Target, a cell surface protein from Prymnesiophyceae (possibly a single domain of it): LVPNGVIALEGGAFYECSTLTSITLPDSLTAIGDEAFFCCDYLTAVTLPDSLASISERAFGGCSALTSLTLPDSLTSIGVAAFNGCSAL

Starting binder, a nanobody (VHH) of 119 residues: EVQLLESGGGLVQPGGSLRLSCAASGRTISRYLMAWFRQAPGKERELVSEIYYNGIIQYADSVKGRFTISRDNSKNTLYLQMNSLKPEDTAVYYCNARRWENLRLYDYWGQGTLVTVSS

Computed backbone of the complex, before any changes:
Amino acid sequence: LVPNGVIALEGGAFYECSTLTSITLPDSLTAIGDEAFFCCDYLTAVTLPDSLASISERAFGGCSALTSLTLPDSLTSIGVAAFNGCSAL
Amino acid sequence: EVQLLESGGGLVQPGGSLRLSCAASGRTISRYLMAWFRQAPGKERELVSEIYYNGIIQYADSVKGRFTISRDNSKNTLYLQMNSLKPEDTAVYYCNARRWENLRLYDYWGQGTLVTVSS
Repeated sequence: LVPNGVIALEGGAFYECSTLTSITLPDSLTAIGDEAFFCCDYLTAVTLPDSLASISERAFGGCSALTSLTLPDSLTSIGVAAFNGCSAL
Repeated sequence: EVQLLESGGGLVQPGGSLRLSCAASGRTISRYLMAWFRQAPGKERELVSEIYYNGIIQYADSVKGRFTISRDNSKNTLYLQMNSLKPEDTAVYYCNARRWENLRLYDYWGQGTLVTVSS
């Protein structure tokens, strides 16, 4: 879980996190850092908040089990390879 | 600490092939995001190809179908097979190893190897 009030996920926050199967990100979050969910092999679902403005490089790179993701209208930038290897989308 | 040493560059005619090697020392590269970048004169360094620890690969559109990245963990070495080379592939090619551990980024670069494709 990411606490309410967090504004940004740091780079590598959940890097290669094998225990993460789903996550709902707090409404306060505006940015997802480089490789924050890189190769979260078992991550199947992510709920992105309406406040999210940026998804950085390879943020979800290698999330091969991720089956659905809805990009919020607030999103203004998506980094290089942000969803590379998301083969189940 | 990881040290990276590129080799295999040289002068080649258009349509030719080269194989680049990046020998790593200090630590095994099996858990690193490994990549090849290139920088042509007067241009910014650009990603050529990368390979994730689990084998997922990305290629820049400009090299897709012509270049093949691979890794041999037993030799601690990254490779780039470059086929059908064009003058626009002329650049210094750099090996990169990247990994987050404990919220710290480890980002290592080699010194580069020059590839020249003469027209």

The site lay across target loops containing acidic residues (E10, E16, D34, E35, D41), the aromatics Y15 and F38, the basic R58, C39, N84 and several glycines. Residues are numbered sequentially along each chain, without an antibody numbering scheme. All structures were predicted, and every binding outcome was computed from them rather than measured.

The first design combined Y52N in CDR2 with R99L in CDR3. Y52 had rested against target F38, R58, G61 and G62 and hydrogen-bonded to N84, while R99 had lain on target Y15 and formed a salt bridge with E16. The model indicated greatly impaired binding. No reliable pose emerged, plausibly because an aromatic ring and a complementary charge were removed together.

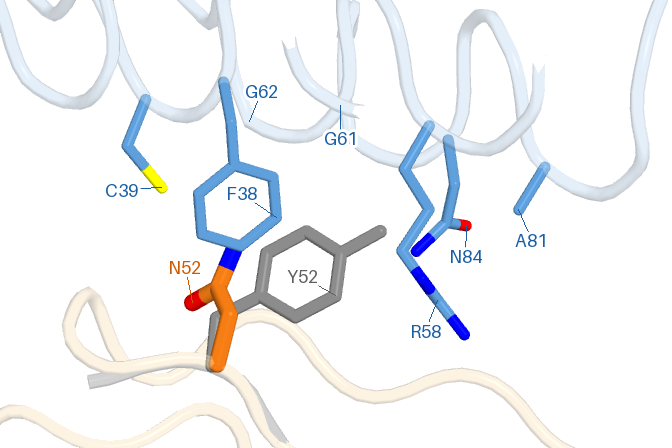
Y52N overlaid on the earlier pose near target F38, R58 and N84, with the old side chain gray, the new one orange and target residues blue. Dashes in these pictures mark polar contacts in a single prediction; the text counts only contacts that most of the models share.

Y52E and R99N replaced the same ring on target F38 and the same partner of target E16. Following these swaps, the binder was predicted to bind far more weakly than the start. Its placement was uncertain. Glutamate could in principle pair with target R58, but any such attraction apparently did not offset the losses.

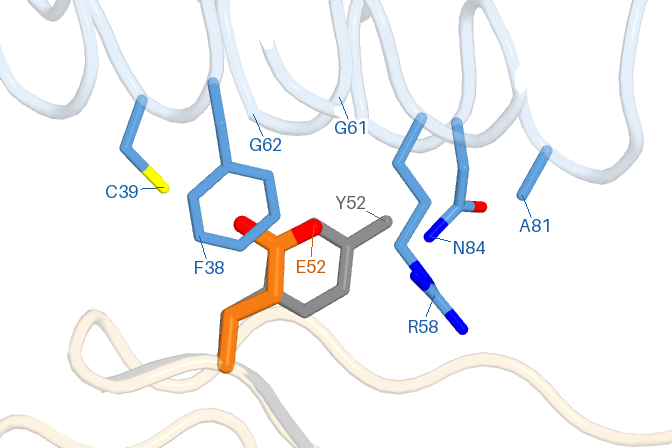
Y52E superimposed on the earlier pose, beside target F38, R58 and G62.

The next design paired E50R with Y52H, changing CDR2 residues that had both met target R58, by a salt bridge and by packing, respectively. This variant was predicted to be a much weaker binder than the start and had no dependable pose. Arginine at position 50 probably repelled target R58, although the smaller ring at 52 may also have contributed.

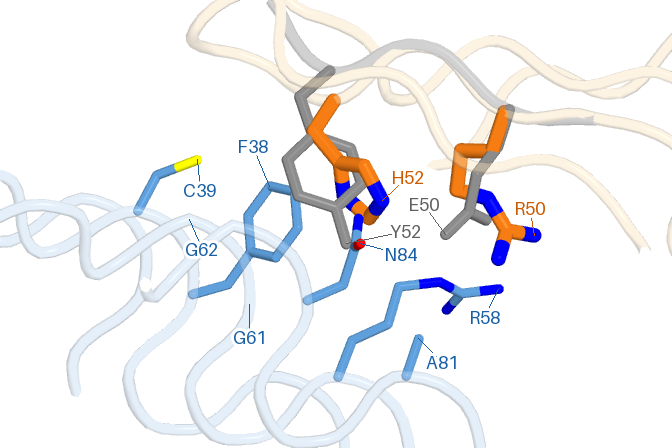
Y52H and E50R laid onto the earlier pose, with target F38, R58 and N84.

L33P altered a CDR1 residue lying against target R58, and Y53S removed a CDR2 ring that had touched target E16 and C39 and hydrogen-bonded to D41. Modelled binding was essentially unaltered, and the start remained the best design so far. P33 met target F38, S53 hydrogen-bonded to E16, and binder N54 took over the contacts with C39 and D41. The hydrogen bond to target N84 passed from binder Y52 to E50, and binder R98 lost its packing against E35. Gains and losses seemed to balance.

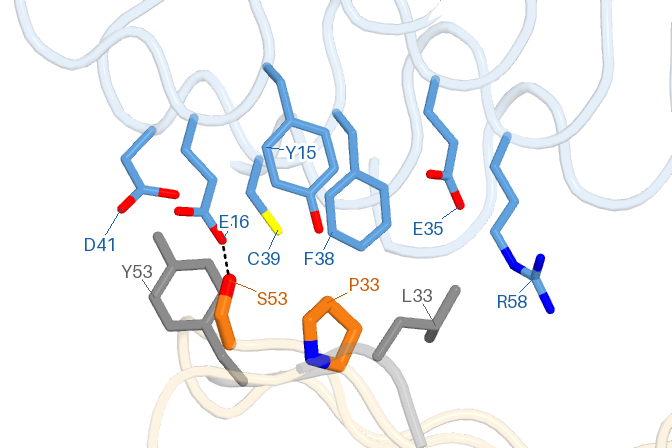
Y53S and L33P among target E16, F38, C39, D41 and R58.

Y52M and R99Q exchanged the ring on target F38 and R58 for a flexible chain, and the charge facing target E16 for an amide. After these swaps, predicted binding was far weaker, with no trustworthy pose. Keeping hydrophobicity at 52 and hydrogen-bonding capacity at 99 was apparently insufficient.

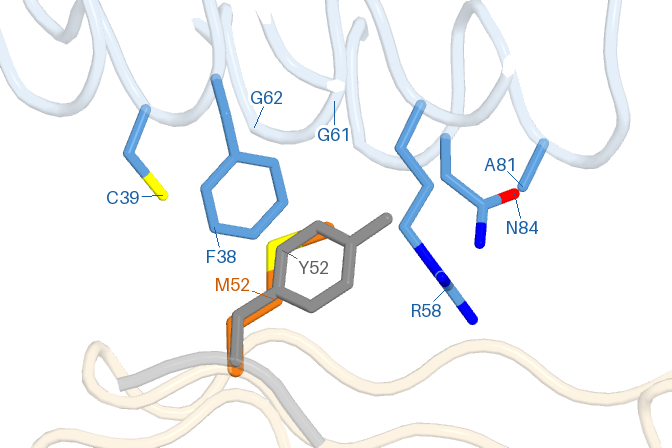
Y52M beside target F38, R58, G61 and G62.

L33I was combined with Y53S, again changing the leucine against target R58 and the tyrosine spanning E16, C39 and D41. The variant was computed to be a weaker binder than the start, and its contacts could not be assigned. Because Y53S had been tolerated alongside proline, the β-branched isoleucine was the likelier cause.

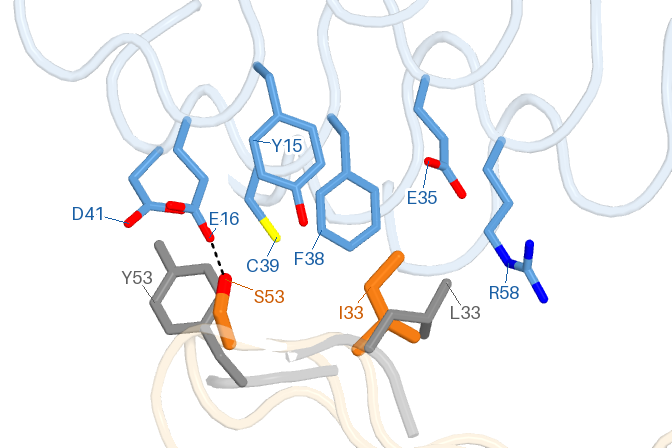
Y53S and L33I with target E16, F38, D41 and R58.

In CDR3, R98T removed an arginine salt-bridged to target D34 and E35, though close to the like-charged R58, and L103I changed a residue that grazed target E10 to A13. The model returned severely impaired binding and no settled pose. Loss of the positive charge beside the acidic pair offered the simplest explanation.

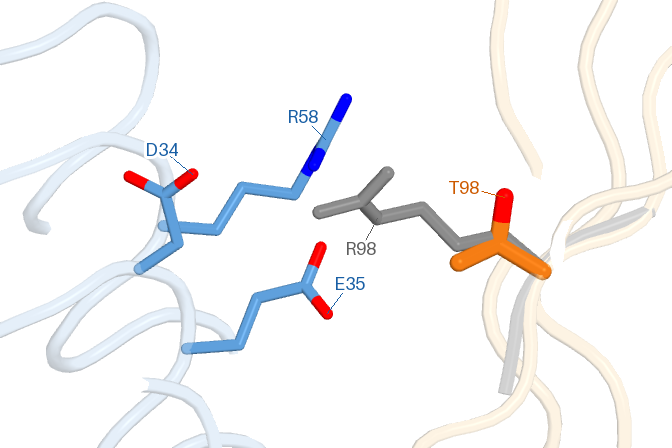
R98T placed on the earlier pose, near target D34, E35 and R58.

N54Y and I56L altered CDR2, where N54 had only brushed target C39 and D41 and I56 had rested on G85. With these swaps, the binder was expected to bind much more weakly. It could not be placed reliably. Tyrosine may have been too bulky at 54, although the effect of leucine was not separated.

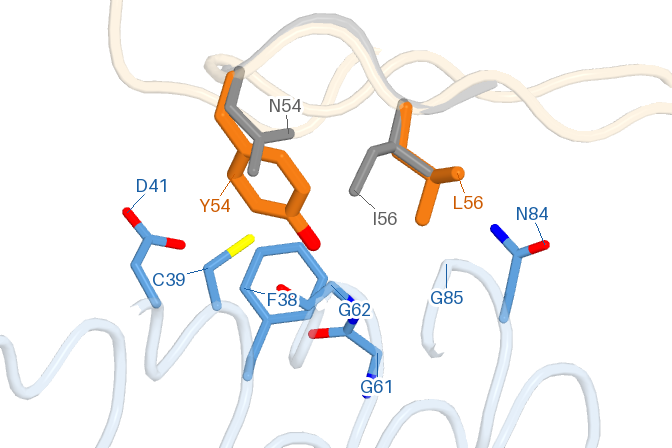
N54Y and I56L overlaid on the earlier pose, with target C39, D41 and G85.

W100V was paired with L103F in CDR3. W100 had covered target G11, G12, Y15 and E35 and hydrogen-bonded to E35, while L103 had skimmed target E10 to A13. This variant was a far weaker binder in the prediction, without a credible pose. Glycines expose backbone that a broad ring can cover, and valine was probably too small to do so.

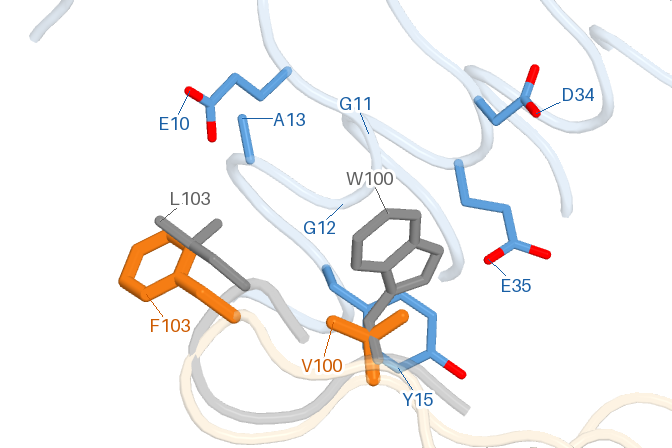
W100V and L103F near target E10, G11, G12, Y15 and E35.

Y53S was next combined with D107N in CDR3. Y53 had contacted target E16, C39 and D41, whereas D107 had no persistent partner on the target. The model indicated improved binding, and both swaps were carried forward. S53 hydrogen-bonded to target E16, binder N54 engaged C39 and D41, and binder L33 reached F38, although R98 lost its salt bridge to target D34. Serine may have let CDR2 settle closer, and removing a negative charge may have suited the acidic target, but neither swap was tested alone.

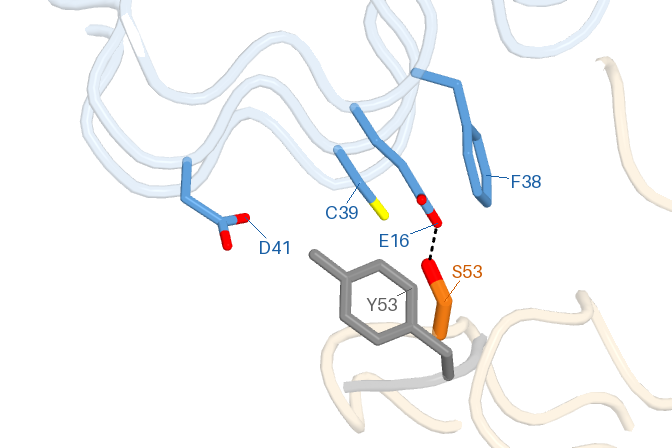
Y53S beside target E16, F38, C39 and D41.

On this background, R99K changed the arginine engaging target Y15 and E16, and L103I changed the leucine lightly touching E10 to A13. Following these swaps, the binder was predicted to bind more weakly than the best design so far. K99 stayed against Y15 but lost the salt bridge, while I103 met target E10. The reach and geometry of arginine therefore seemed to matter beyond its charge.

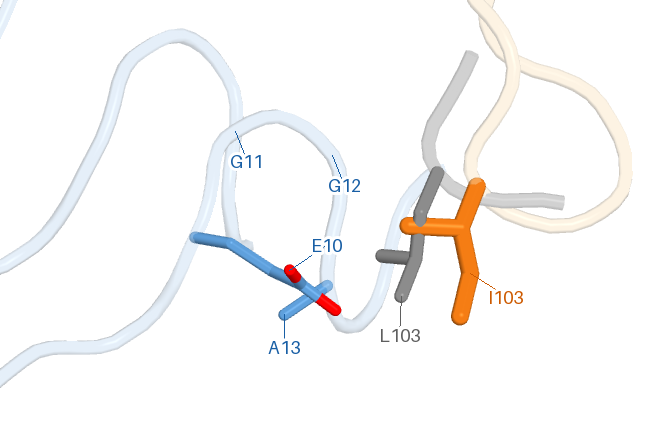
L103I alongside target E10, G11, G12 and A13.

L33P was then paired with N54E. L33 had lain against target F38 and R58, and N54 had touched C39 while hydrogen-bonding to D41 and the G62 backbone. The variant was modelled as a much weaker binder, with no reliable placement. Proline had been tolerated earlier, which pointed to glutamate, whose charge would oppose target D41.

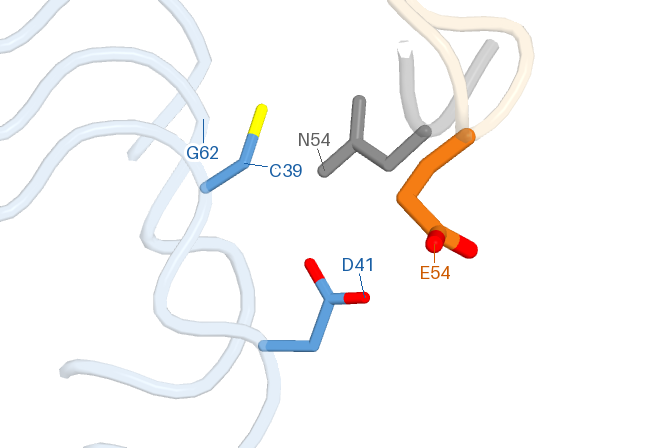
N54E superimposed on the earlier pose, near target C39, D41 and G62.

I56V and Q58N shortened CDR2 side chains, the former resting on target G62 and G85 and the latter on N84. Computed binding improved, and this became the best design so far. V56 only skimmed target G62, N84 and G85, and N58 remained against N84. These contacts did not explain the gain.

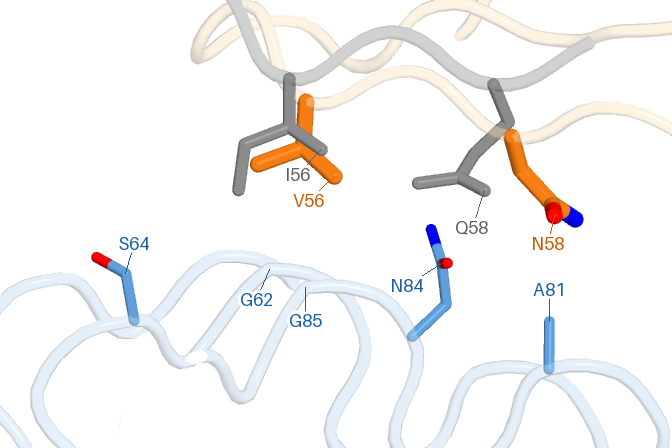
I56V and Q58N with target G62, N84 and G85.

L33P and N54S replaced the leucine on target F38 and R58 and the asparagine linking target C39, D41 and G62. With these swaps, the binder was expected to bind far more weakly, and its pose was unresolved. Since serine is neutral, repulsion alone could not account for the results at 54, suggesting a need for the length and hydrogen bonds of asparagine.

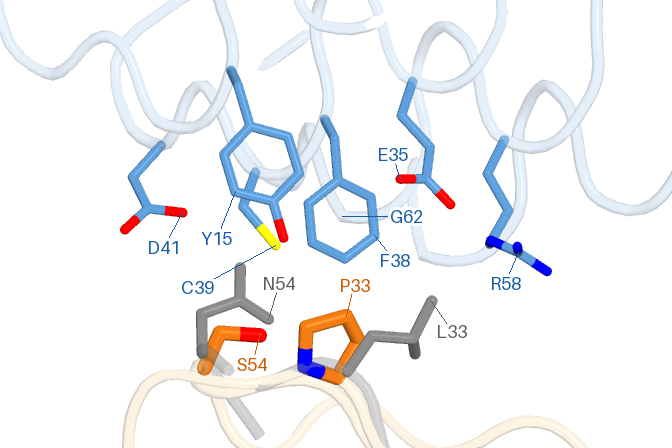
N54S and L33P laid onto the earlier pose, among target F38, C39, D41, R58 and G62.

Y32F changed a CDR1 residue with no lasting target contact, and V56G removed a side chain that grazed target G62, N84 and G85. This variant was predicted to be a weaker binder than the best design so far. Neither new residue held a steady contact. Glycine may have loosened CDR2, though a role for the lost tyrosine hydroxyl was not excluded.

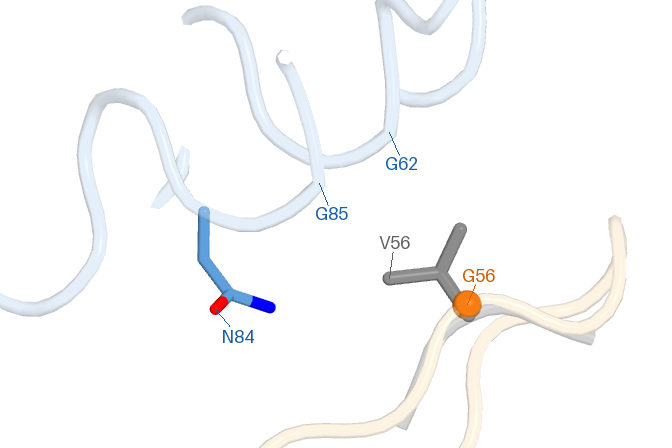
V56G near target G62, N84 and G85.

R98Y and R99I replaced the CDR3 arginines salt-bridged to target E35 and E16, respectively, with R99 also lying on Y15. The model reported greatly impaired binding and gave no dependable pose. Uncharged bulk was apparently a poor substitute for positive charge on this acidic surface.

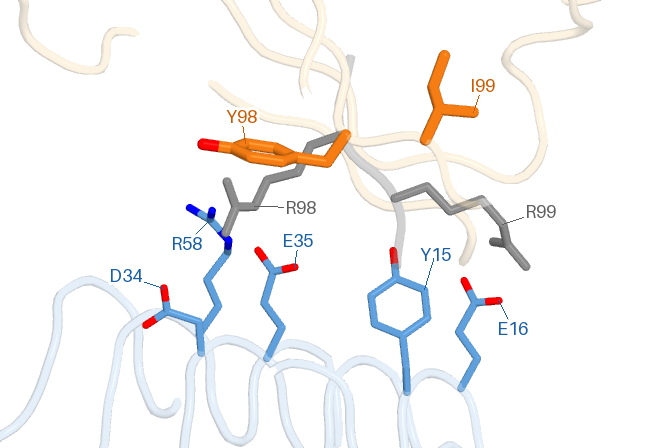
R98Y and R99I placed on the earlier pose, with target Y15, E16, D34 and E35.

S53K altered the serine hydrogen-bonded to target E16, and W100Y altered the ring over target G11, G12, Y15 and E35. Following these swaps, the binder was predicted to bind about as strongly as before, and neither was kept. K53 formed a salt bridge with E16. Y100 covered the same patch plus target D34, hydrogen-bonding to D34 in place of E35. Another polar aromatic thus seemed acceptable at 100, at least alongside K53.

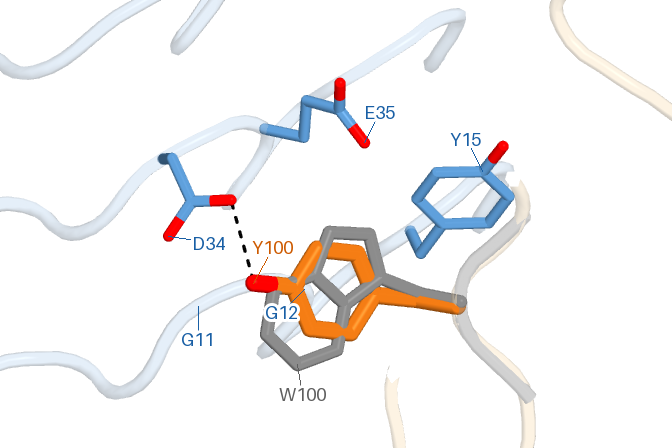
W100Y beside target G11, G12, Y15, D34 and E35.

T28P changed a CDR1 residue without a steady target contact, and N58L changed the binder residue against target N84. The variant was computed to be a stronger binder, and both swaps were retained. L58 still lay on N84, and P28 gained no lasting contact. The contacts left the improvement unexplained, although leucine may have packed better or proline may have stiffened CDR1.

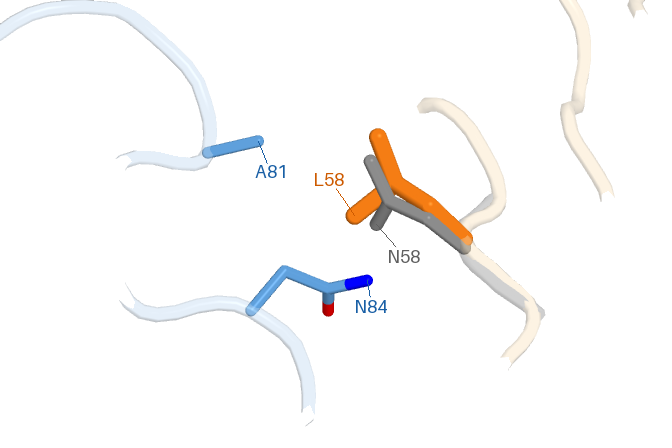
N58L near target A81 and N84.

This last design was the best overall, with far better predicted binding than the start and a confidently modelled interface. It differed from the start by T28P, Y53S, I56V, Q58L and D107N.

Final binder: EVQLLESGGGLVQPGGSLRLSCAASGRPISRYLMAWFRQAPGKERELVSEIYSNGVILYADSVKGRFTISRDNSKNTLYLQMNSLKPEDTAVYYCNARRWENLRLYNYWGQGTLVTVSS

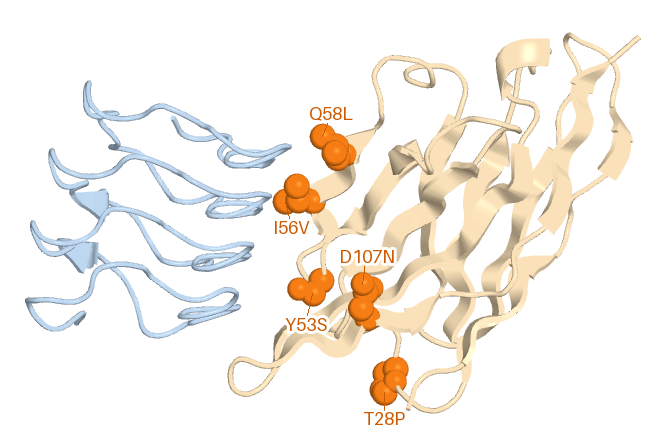
The whole final complex, with the target pale blue, the binder pale orange and side chains that differ from the start as orange spheres.

Overall, the predictions favored aromatic rings over the target's glycine-rich loops, flanked by complementary charges. Binder Y52 covered target F38, R58, G61 and G62, and W100, or possibly tyrosine, covered G11, G12 and Y15. Binder R31 and R99 paired with target E16, R98 with target E35, and E50 with target R58. In CDR2, the favored arrangement had serine at 53 facing target E16 and asparagine at 54 bonding to target D41 and G62. Leucine at 33, valine at 56 and leucine at 58 supplied surrounding packing, while P28 and N107 accompanied gains without steady contacts.

The predictions disfavored designs that replaced Y52, N54, R98 or R99, even with lysine at 99, or that removed the ring at 100 or the side chain at 56. They also argued against isoleucine at 33, a positive charge at 50 and a negative charge at 54. Because swaps were always made in pairs, these preferences for individual positions remained inferences.